The starting design is an 88-residue minibinder whose three helices sit against a site made mostly of loops on a cytochrome c domain-containing protein from an Acidobacteriota bacterium. All structures and outcomes here are computed predictions, not measurements.

Target: MASFGCDEKLSSVAGPTPTLEPTFASIQTDIFQTTDSSGRTPCTQCHTSTGRNPSGGMDLNPNVAFDQLVNAAVRGKPGAIRVIPGDPDHSYLVQKLEGDASIVGRRMPINGPPYLTDGQIKIIRRWIAIGAPR

Starting design: SEEDEDFIEQLFEDAYDDMEAGIKAAKPKSLKEGLAAAEKAIDELTPKAEKRLEGKPPELAERFLETLKEFMKAMRKEIRKEKAKLNQ

Backbone model:
């Protein structure tokens, strides 16, 4: 499986790293729980109920992250929703990752740069655009 | 009393939970739908709070409901701001 353009996993030349797909499972494993060559802070370092209160009240560990995101209200910004199936532009997750002017507080990761790459954010956007399937 | 303050704090946590549950149940497909779900959930806060206040001292109930009214006003203000952005 390989990545290609806006579908990064289609490149057969990717060799051992055809892992980032616009599926929630791929996003969980390859973005939330791990990092990349940039050295950015993994999301679950702060967004975890293990040993702490999760930052922003959001736990991104396996088995809970989907329900923490999809149709989930944002405390501190009334009316905002973390993931709106079909609407990546207005999903607060995407806005926080891109540093949208409307966010409350700082762009994520909070100790960035580095931030997610444009390709990583596009995978998340694509997952949301197709309806944010489990 | 300290028991009254703990109860008041729990009532506000319940109100937040009610709003979150309402939005989640609506399964919005756009920000416009999400804002409508939030408004509906806010409109339901007072009758739910009144149910939880049954049998409580009238002064406690009045104190909470007045504070809830200000909370609802603030929440509606923020929702109006977000709706205005959508119409641009």
């Amino acid at each position: 499986m390989a990545s290609f353009g806006c579908d990064e996993k289609l490149s057969s030349v990717a060799g051992p790293t055809p892992t980032l797909e616009p599926t929630f499972a791929s996003i969980q494993t390859d973005i939330f729980q791990t990092t990349d060559s940039s050295g950015r802070t993994p999301c679950t370092q702060c967004h975890t109920s293990t040993g702490r209160n999760p930052s922003g009240g959001m736990d991104l560990n396996p088995n809970v992250a989907f329900d923490q995101l999809v149709n989930a209200a944002v405390r501190g910004k009334p009316g905002a929703i973390r993931v709106i199936p079909g609407d990546p532009d207005h999903s607060y997750l995407v806005q926080k990752l891109e540093g949208d002017a409307s966010i409350v507080g700082r762009r994520m990761p909070i100790n960035g740069p580095p931030y997610l790459t444009d390709g990583q954010i596009k995978i998340i956007r694509r997952w949301i655009a197709i309806g944010a399937p489990r | 009393s300290e028991e009254d303050e703990d109860f008041i704090e729990q009532l506000f946590e319940d109100a937040y939970d009610d709003m979150e549950a309402g939005i989640k149940a609506a399964k919005p497909k756009s920000l416009k739908e999400g804002l409508a779900a939030a408004e509906k959930a806010i409109d339901e806060l007072t009758p739910k709070a009144e149910k939880r206040l049954e049998g409580k001292p009238p002064e406690l109930a009045e104190r909470f409901l007045e504070t809830l009214k200000e909370f609802m006003k603030a929440m509606r203000k923020e929702i109006r701001k977000e709706k205005a952005k959508l119409n641009q």

On the binder's first helix, Glu13, Asp17 and Glu20 form salt bridges with target Arg75, and Tyr16 rests against it. Further along, Ile23 meets target Ile81, and Lys24 hydrogen-bonds to the target backbone at Asp67 and Val70. The second helix reaches target Gly79, Ile84, Asp87 and His90, while the third covers target Pro78. Substitutions are always in the binder, and each design is compared with the parent sequence, the best so far.

True or false: Leu31Gln + Gly34Ala changes predicted binding very little.

Result: False; it deteriorates. In the parent, Leu31 lies against target Ile84 and His90, and Gly34 grazes target Ile81. The variant cannot be placed reliably, so neither the polar amide nor the added methyl can be singled out.

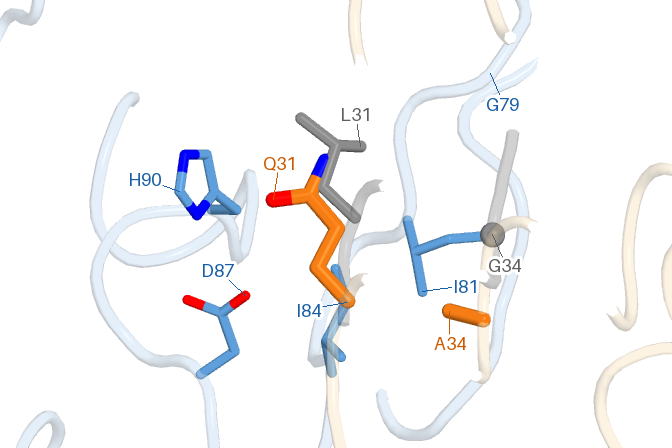
Leu31Gln + Gly34Ala near target Ile81, Ile84 and His90, with old side chains gray, new ones orange and target residues blue. Here and below, any dashes link polar atoms that lie close in one sampled model; the description keeps to bonds found in a majority of the models.

What does Lys29Asn + Leu31Arg do to the modelled strength of the complex?

Result: It weakens it, leaving the binding geometry uncertain. Lys29, in a loop, only skims the target. Arginine at 31 may be too long or too charged to lie against target Ile84 and His90.

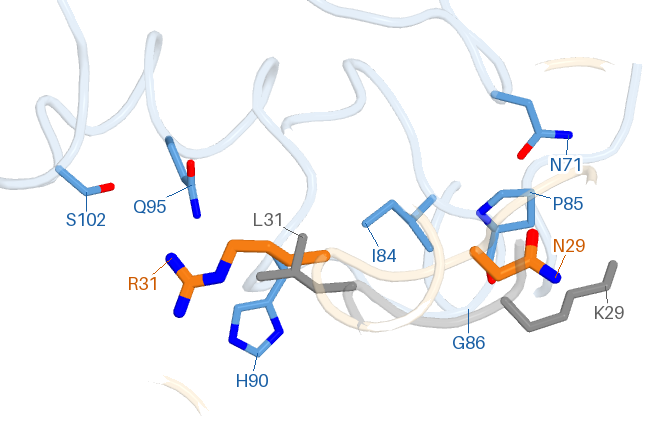
Leu31Arg + Lys29Asn, overlaid on the parent's pose, near target Ile84, Pro85 and His90.

Does Ser30Asn + Asn87Gln compromise predicted binding?

Result: Yes, and no dependable arrangement emerges. Ser30 only brushes target Ile84 and Asp87, and binder Asn87 makes no consistent contact, so the contacts do not explain the decline.

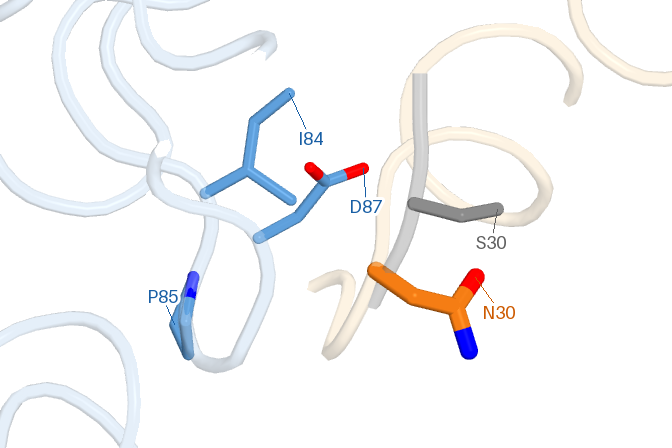
Ser30Asn beside target Ile84, Pro85 and Asp87.

Should Ile23Thr + Glu78Val go forward for affinity maturation?

Result: No; it is predicted to undermine binding. In the parent, Ile23 meets target Ile81 and Glu78 lies on target Pro78. The variant's placement is unclear, but smaller, polar threonine may cover a hydrophobic partner poorly.

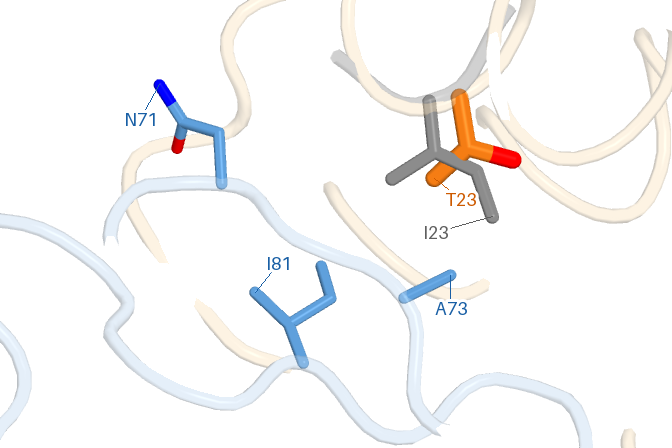
Ile23Thr, overlaid on the parent's pose, near target Asn71, Ala73 and Ile81.

Is Ala38Val + Ile79Val predicted to be affinity-enhancing, affinity-reducing or neutral?

Result: Affinity-reducing, with no trustworthy docking. In the parent, Ala38 just reaches target Gly79, and Ile79 leans on target Pro78. Shortening the isoleucine could loosen that fit, and valine is a poor helix former at either position.

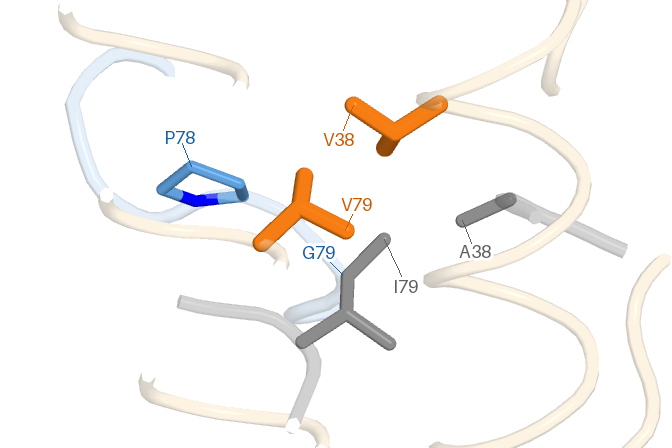
Ala38Val + Ile79Val beside target Pro78 and Gly79.

Would Asp17Glu + Met75Leu be expected to make binding worse or better?

Result: Worse, and the model settles on no clear complex. Asp17 pairs with target Arg75 in the parent, and Met75 covers target Pro78. Charge and hydrophobicity are preserved, so altered reach or shape may be responsible.

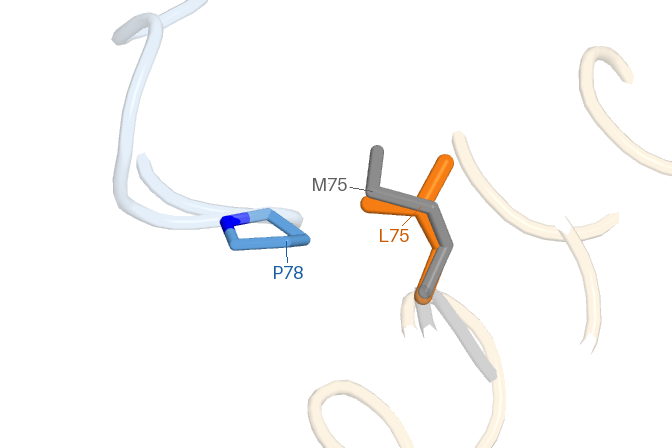
Met75Leu, overlaid on the parent's pose, beside target Pro78.

True or false: Glu20Gln + Lys24Glu leaves computed binding about the same.

Result: False; it declines, and the orientation becomes doubtful. Glutamine lacks the charge that pairs Glu20 with target Arg75. Glutamate cannot donate hydrogen bonds to the target backbone as Lys24 does, and target Asp67 may repel it.

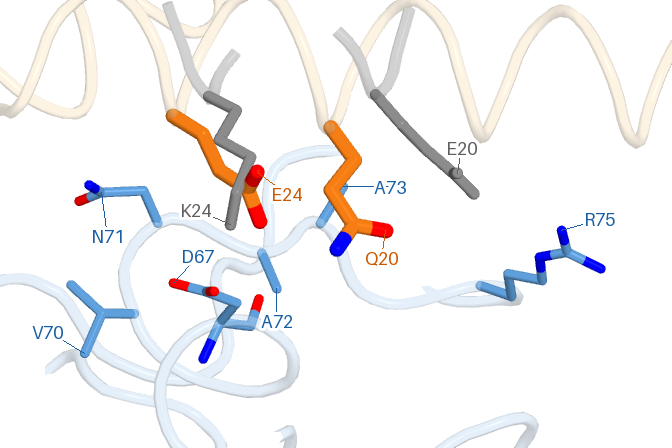
Lys24Glu + Glu20Gln near target Asp67, Val70 and Arg75.

How does Glu13Tyr + Glu78Leu affect the predicted strength of the complex?

Result: It weakens it. Tyrosine cannot reproduce Glu13's salt bridge with target Arg75, while leucine replaces the glutamate lying on target Pro78. Without a reliable structure, either could be the cause.

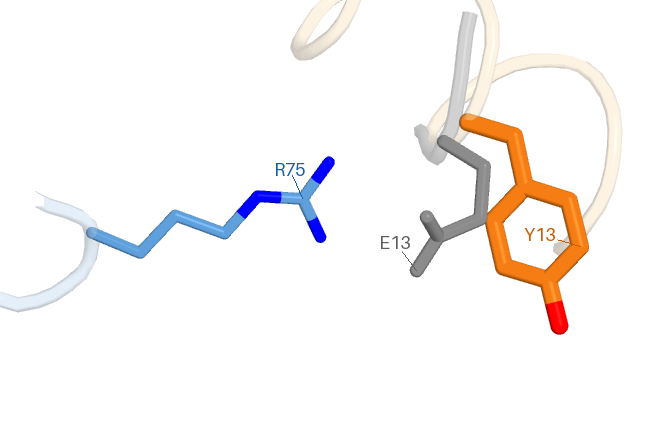
Glu13Tyr, overlaid on the parent's pose, beside target Arg75.

Does Glu20Asn + Leu31Gln compromise modelled binding?

Result: No, it is a large improvement, and this becomes the parent sequence. Asn20 trades the salt bridge with target Arg75 for a hydrogen bond to the backbone of target Ala73. Gln31 keeps the main-chain hydrogen bond to target Asp87 and the packing on His90, but no longer packs against Ile84.

Binder Ile23 gains contact with target Asn71 and Ala73, while Asp17 loses its salt bridge and Pro28 leaves target Ile81. The short amide at 20 may let the first helix settle closer, though neither substitution is tested alone. Leu31Gln fared poorly alongside Gly34Ala, so its partner matters.

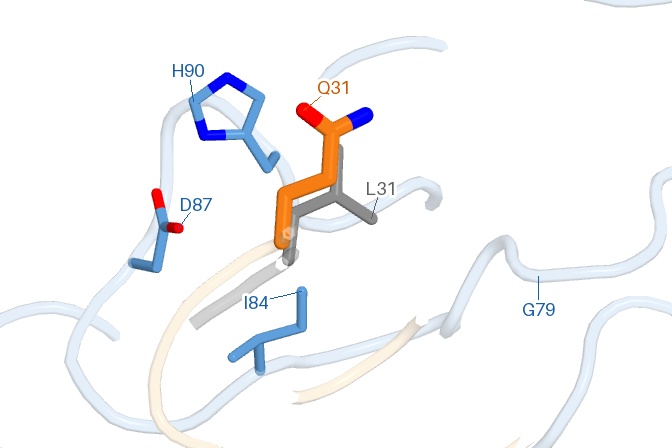
Leu31Gln near target Ile84, Asp87 and His90.

Is Lys24Arg + Ser30Asn worth taking into affinity maturation?

Result: No; predicted binding falls sharply, and the placement is unreliable. Ser30 is peripheral, but Lys24 now lies against target Asn71 as well as bonding to the target backbone. Arginine's broader tip may not fit there.

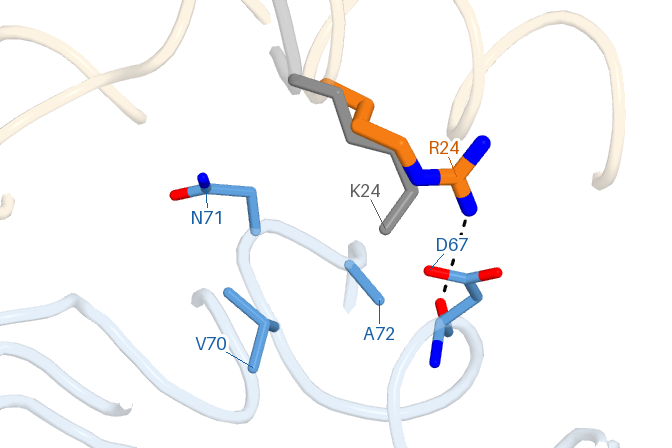
Lys24Arg near target Asp67, Val70 and Asn71.

Classify the computed effect of Glu13Asp + Glu78Gln as affinity-enhancing, affinity-reducing or neutral.

Result: Strongly affinity-reducing, with no convincing bound arrangement. Aspartate may fall short of target Arg75, which Glu13 reaches, and glutamine removes a charge beside target Pro78.

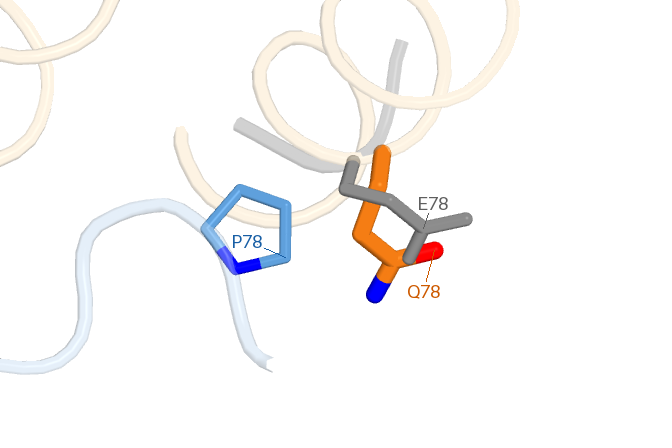
Glu78Gln beside target Pro78.

In the model, would Asn20Val + Ile23Trp make binding worse or better?

Result: Much worse, and the docking is unresolved. Valine's side chain cannot hydrogen-bond to target Ala73 as Asn20 does. Tryptophan may overfill the space Ile23 occupies among target Asn71, Ala73 and Ile81.

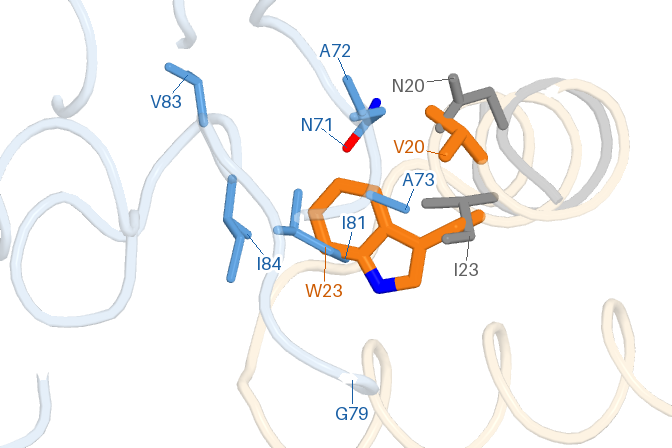
Ile23Trp + Asn20Val, overlaid on the parent's pose, near target Asn71, Ala73 and Ile81.

True or false: Ile23Leu + Ser30Asn makes little difference to predicted binding.

Result: False; it improves, and both substitutions are kept. Leu23 retains isoleucine's partners and adds target Ala72, although binder Leu35 loses contact with target Gly79. Asn30 remains as marginal as serine, so leucine's differently branched shape is the likelier, though unproven, explanation.

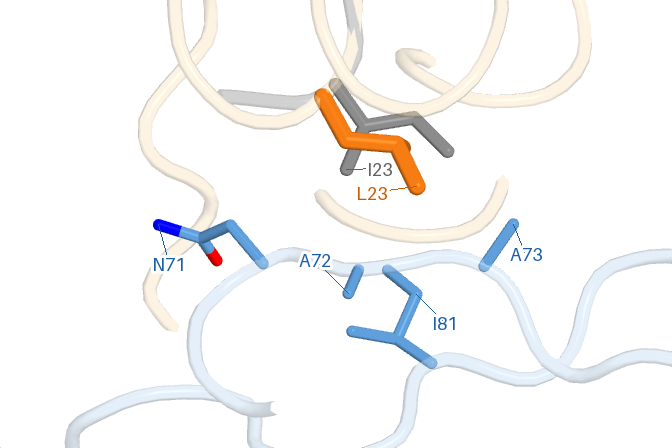
Ile23Leu among target Asn71, Ala72, Ala73 and Ile81.

What does Leu23Val + Lys24Arg do to the computed strength of the complex?

Result: It weakens it greatly, leaving no credible pose. Valine may be too short to span Leu23's patch, from target Asn71 to Ile81. Lys24Arg again accompanies a steep drop, suggesting that the target backbone there suits lysine.

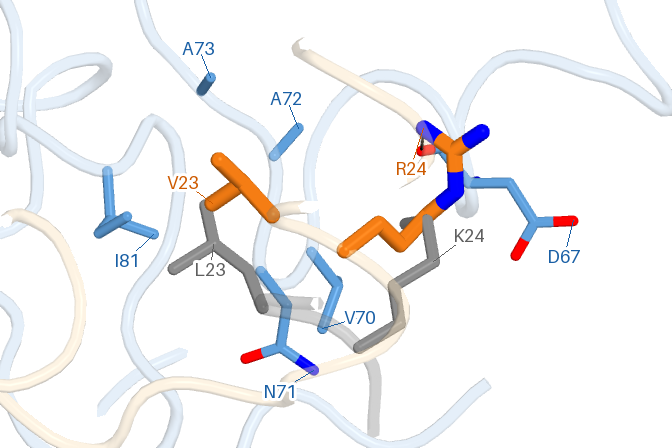
Leu23Val + Lys24Arg near target Asp67, Val70, Asn71 and Ile81.

Is Asn20Leu + Glu82Asp predicted to compromise binding?

Result: Yes, severely, and the binder's position becomes uncertain. Glu82, once salt-bridged to target Lys77, hardly reaches it in this parent. Asn20 rests on target Ala72 and bonds to Ala73, so losing its amide is the more plausible cause.

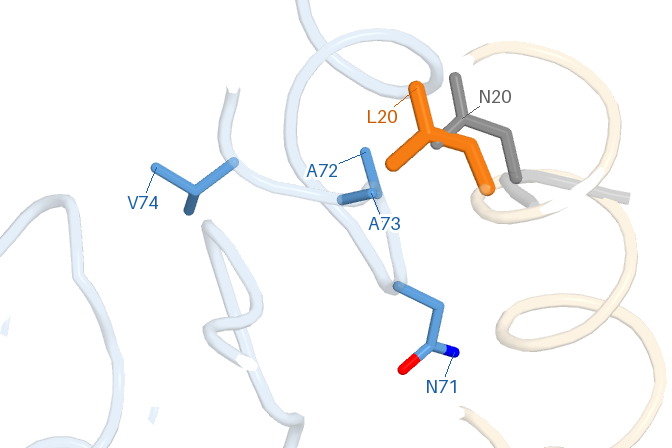
Asn20Leu, overlaid on the parent's pose, near target Ala72 and Ala73.

Should Gln31His + Ile79Val enter an affinity-maturation round?

Result: No; modelled binding is poorer. His31 keeps the main-chain bond to target Asp87 and the packing on His90, while Val79, like the parent's isoleucine, only grazes target Gly79. These unchanged contacts leave the loss unexplained.

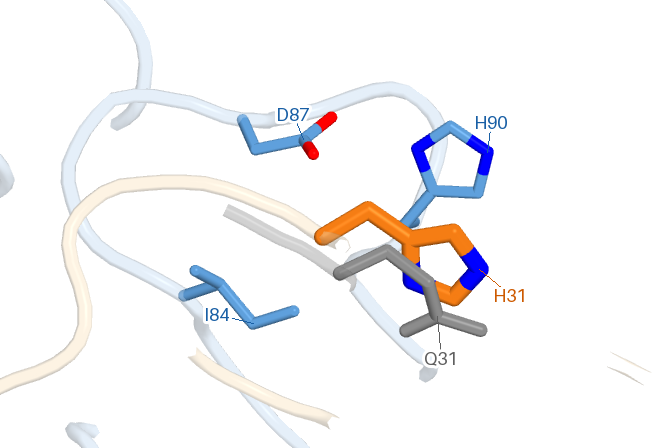
Gln31His near target Ile84, Asp87 and His90.

Is Ala38Leu + Met75Asn expected to enhance affinity, reduce it or be neutral?

Result: To enhance it, and both substitutions join the parent sequence. Where alanine scarcely reached target Gly79, Leu38 packs against Gly79 and Ile81, perhaps filling a gap that the shorter valine tried earlier could not. Asn75 still lies on target Pro78, while binder Lys24 loses its packing on target Asn71. The credit cannot be divided.

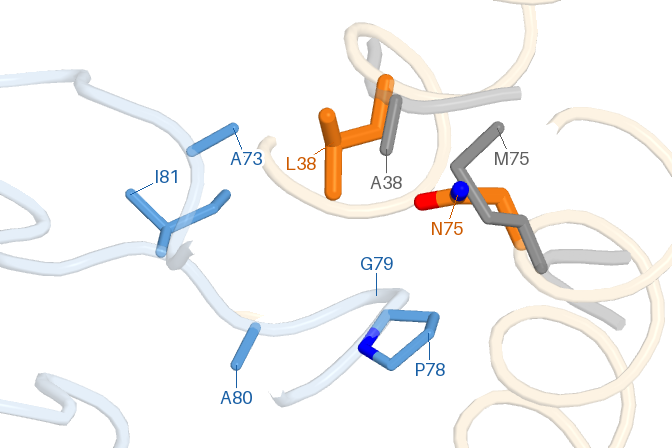
Ala38Leu + Met75Asn near target Pro78, Gly79 and Ile81.

Would Leu23Ala + Asn30Leu make predicted binding worse or better?

Result: Far worse, with no well-defined complex. Asn30 only skirts the target, whereas alanine probably leaves a hollow where Leu23 meets target Asn71, Ala72, Ala73 and Ile81.

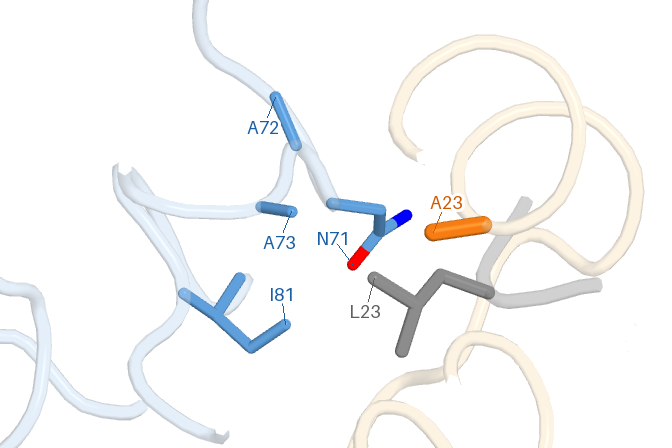
Leu23Ala near target Asn71, Ala72, Ala73 and Ile81.

The best design overall carries Glu20Asn + Ile23Leu + Ser30Asn + Leu31Gln + Ala38Leu + Met75Asn. It is predicted to bind far better than the start, with a confidently modelled interface.

Final design: SEEDEDFIEQLFEDAYDDMNAGLKAAKPKNQKEGLAALEKAIDELTPKAEKRLEGKPPELAERFLETLKEFMKANRKEIRKEKAKLNQ

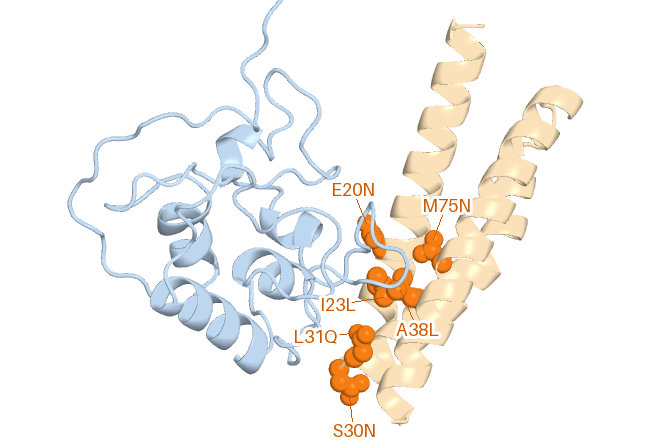
The whole final complex, with the target pale blue, the binder pale orange and side chains that differ from the start as orange spheres.

For this target, the predictions favor medium-sized hydrophobic side chains around its Ile81: binder Leu23 spanning to target Asn71, Ala72 and Ala73, and binder Leu38 reaching target Gly79. They also favor hydrogen bonds to the target backbone, from the short amide of Asn20 to Ala73 and from Lys24 to Asp67 and Val70. Binder Glu13 and Tyr16 engage target Arg75, whose other starting salt bridges appear dispensable. Binder Pro28 rests on target Asn71, Gln31 meets target Asp87 and His90, and Asn75 and Glu78 cover target Pro78.

Because substitutions came in pairs, the cautions are inferences. The predictions argue against small or very bulky residues at binder position 23, hydrophobic ones at 20, arginine or glutamate at 24, valine at 79, and replacing the glutamates at 13 and 78.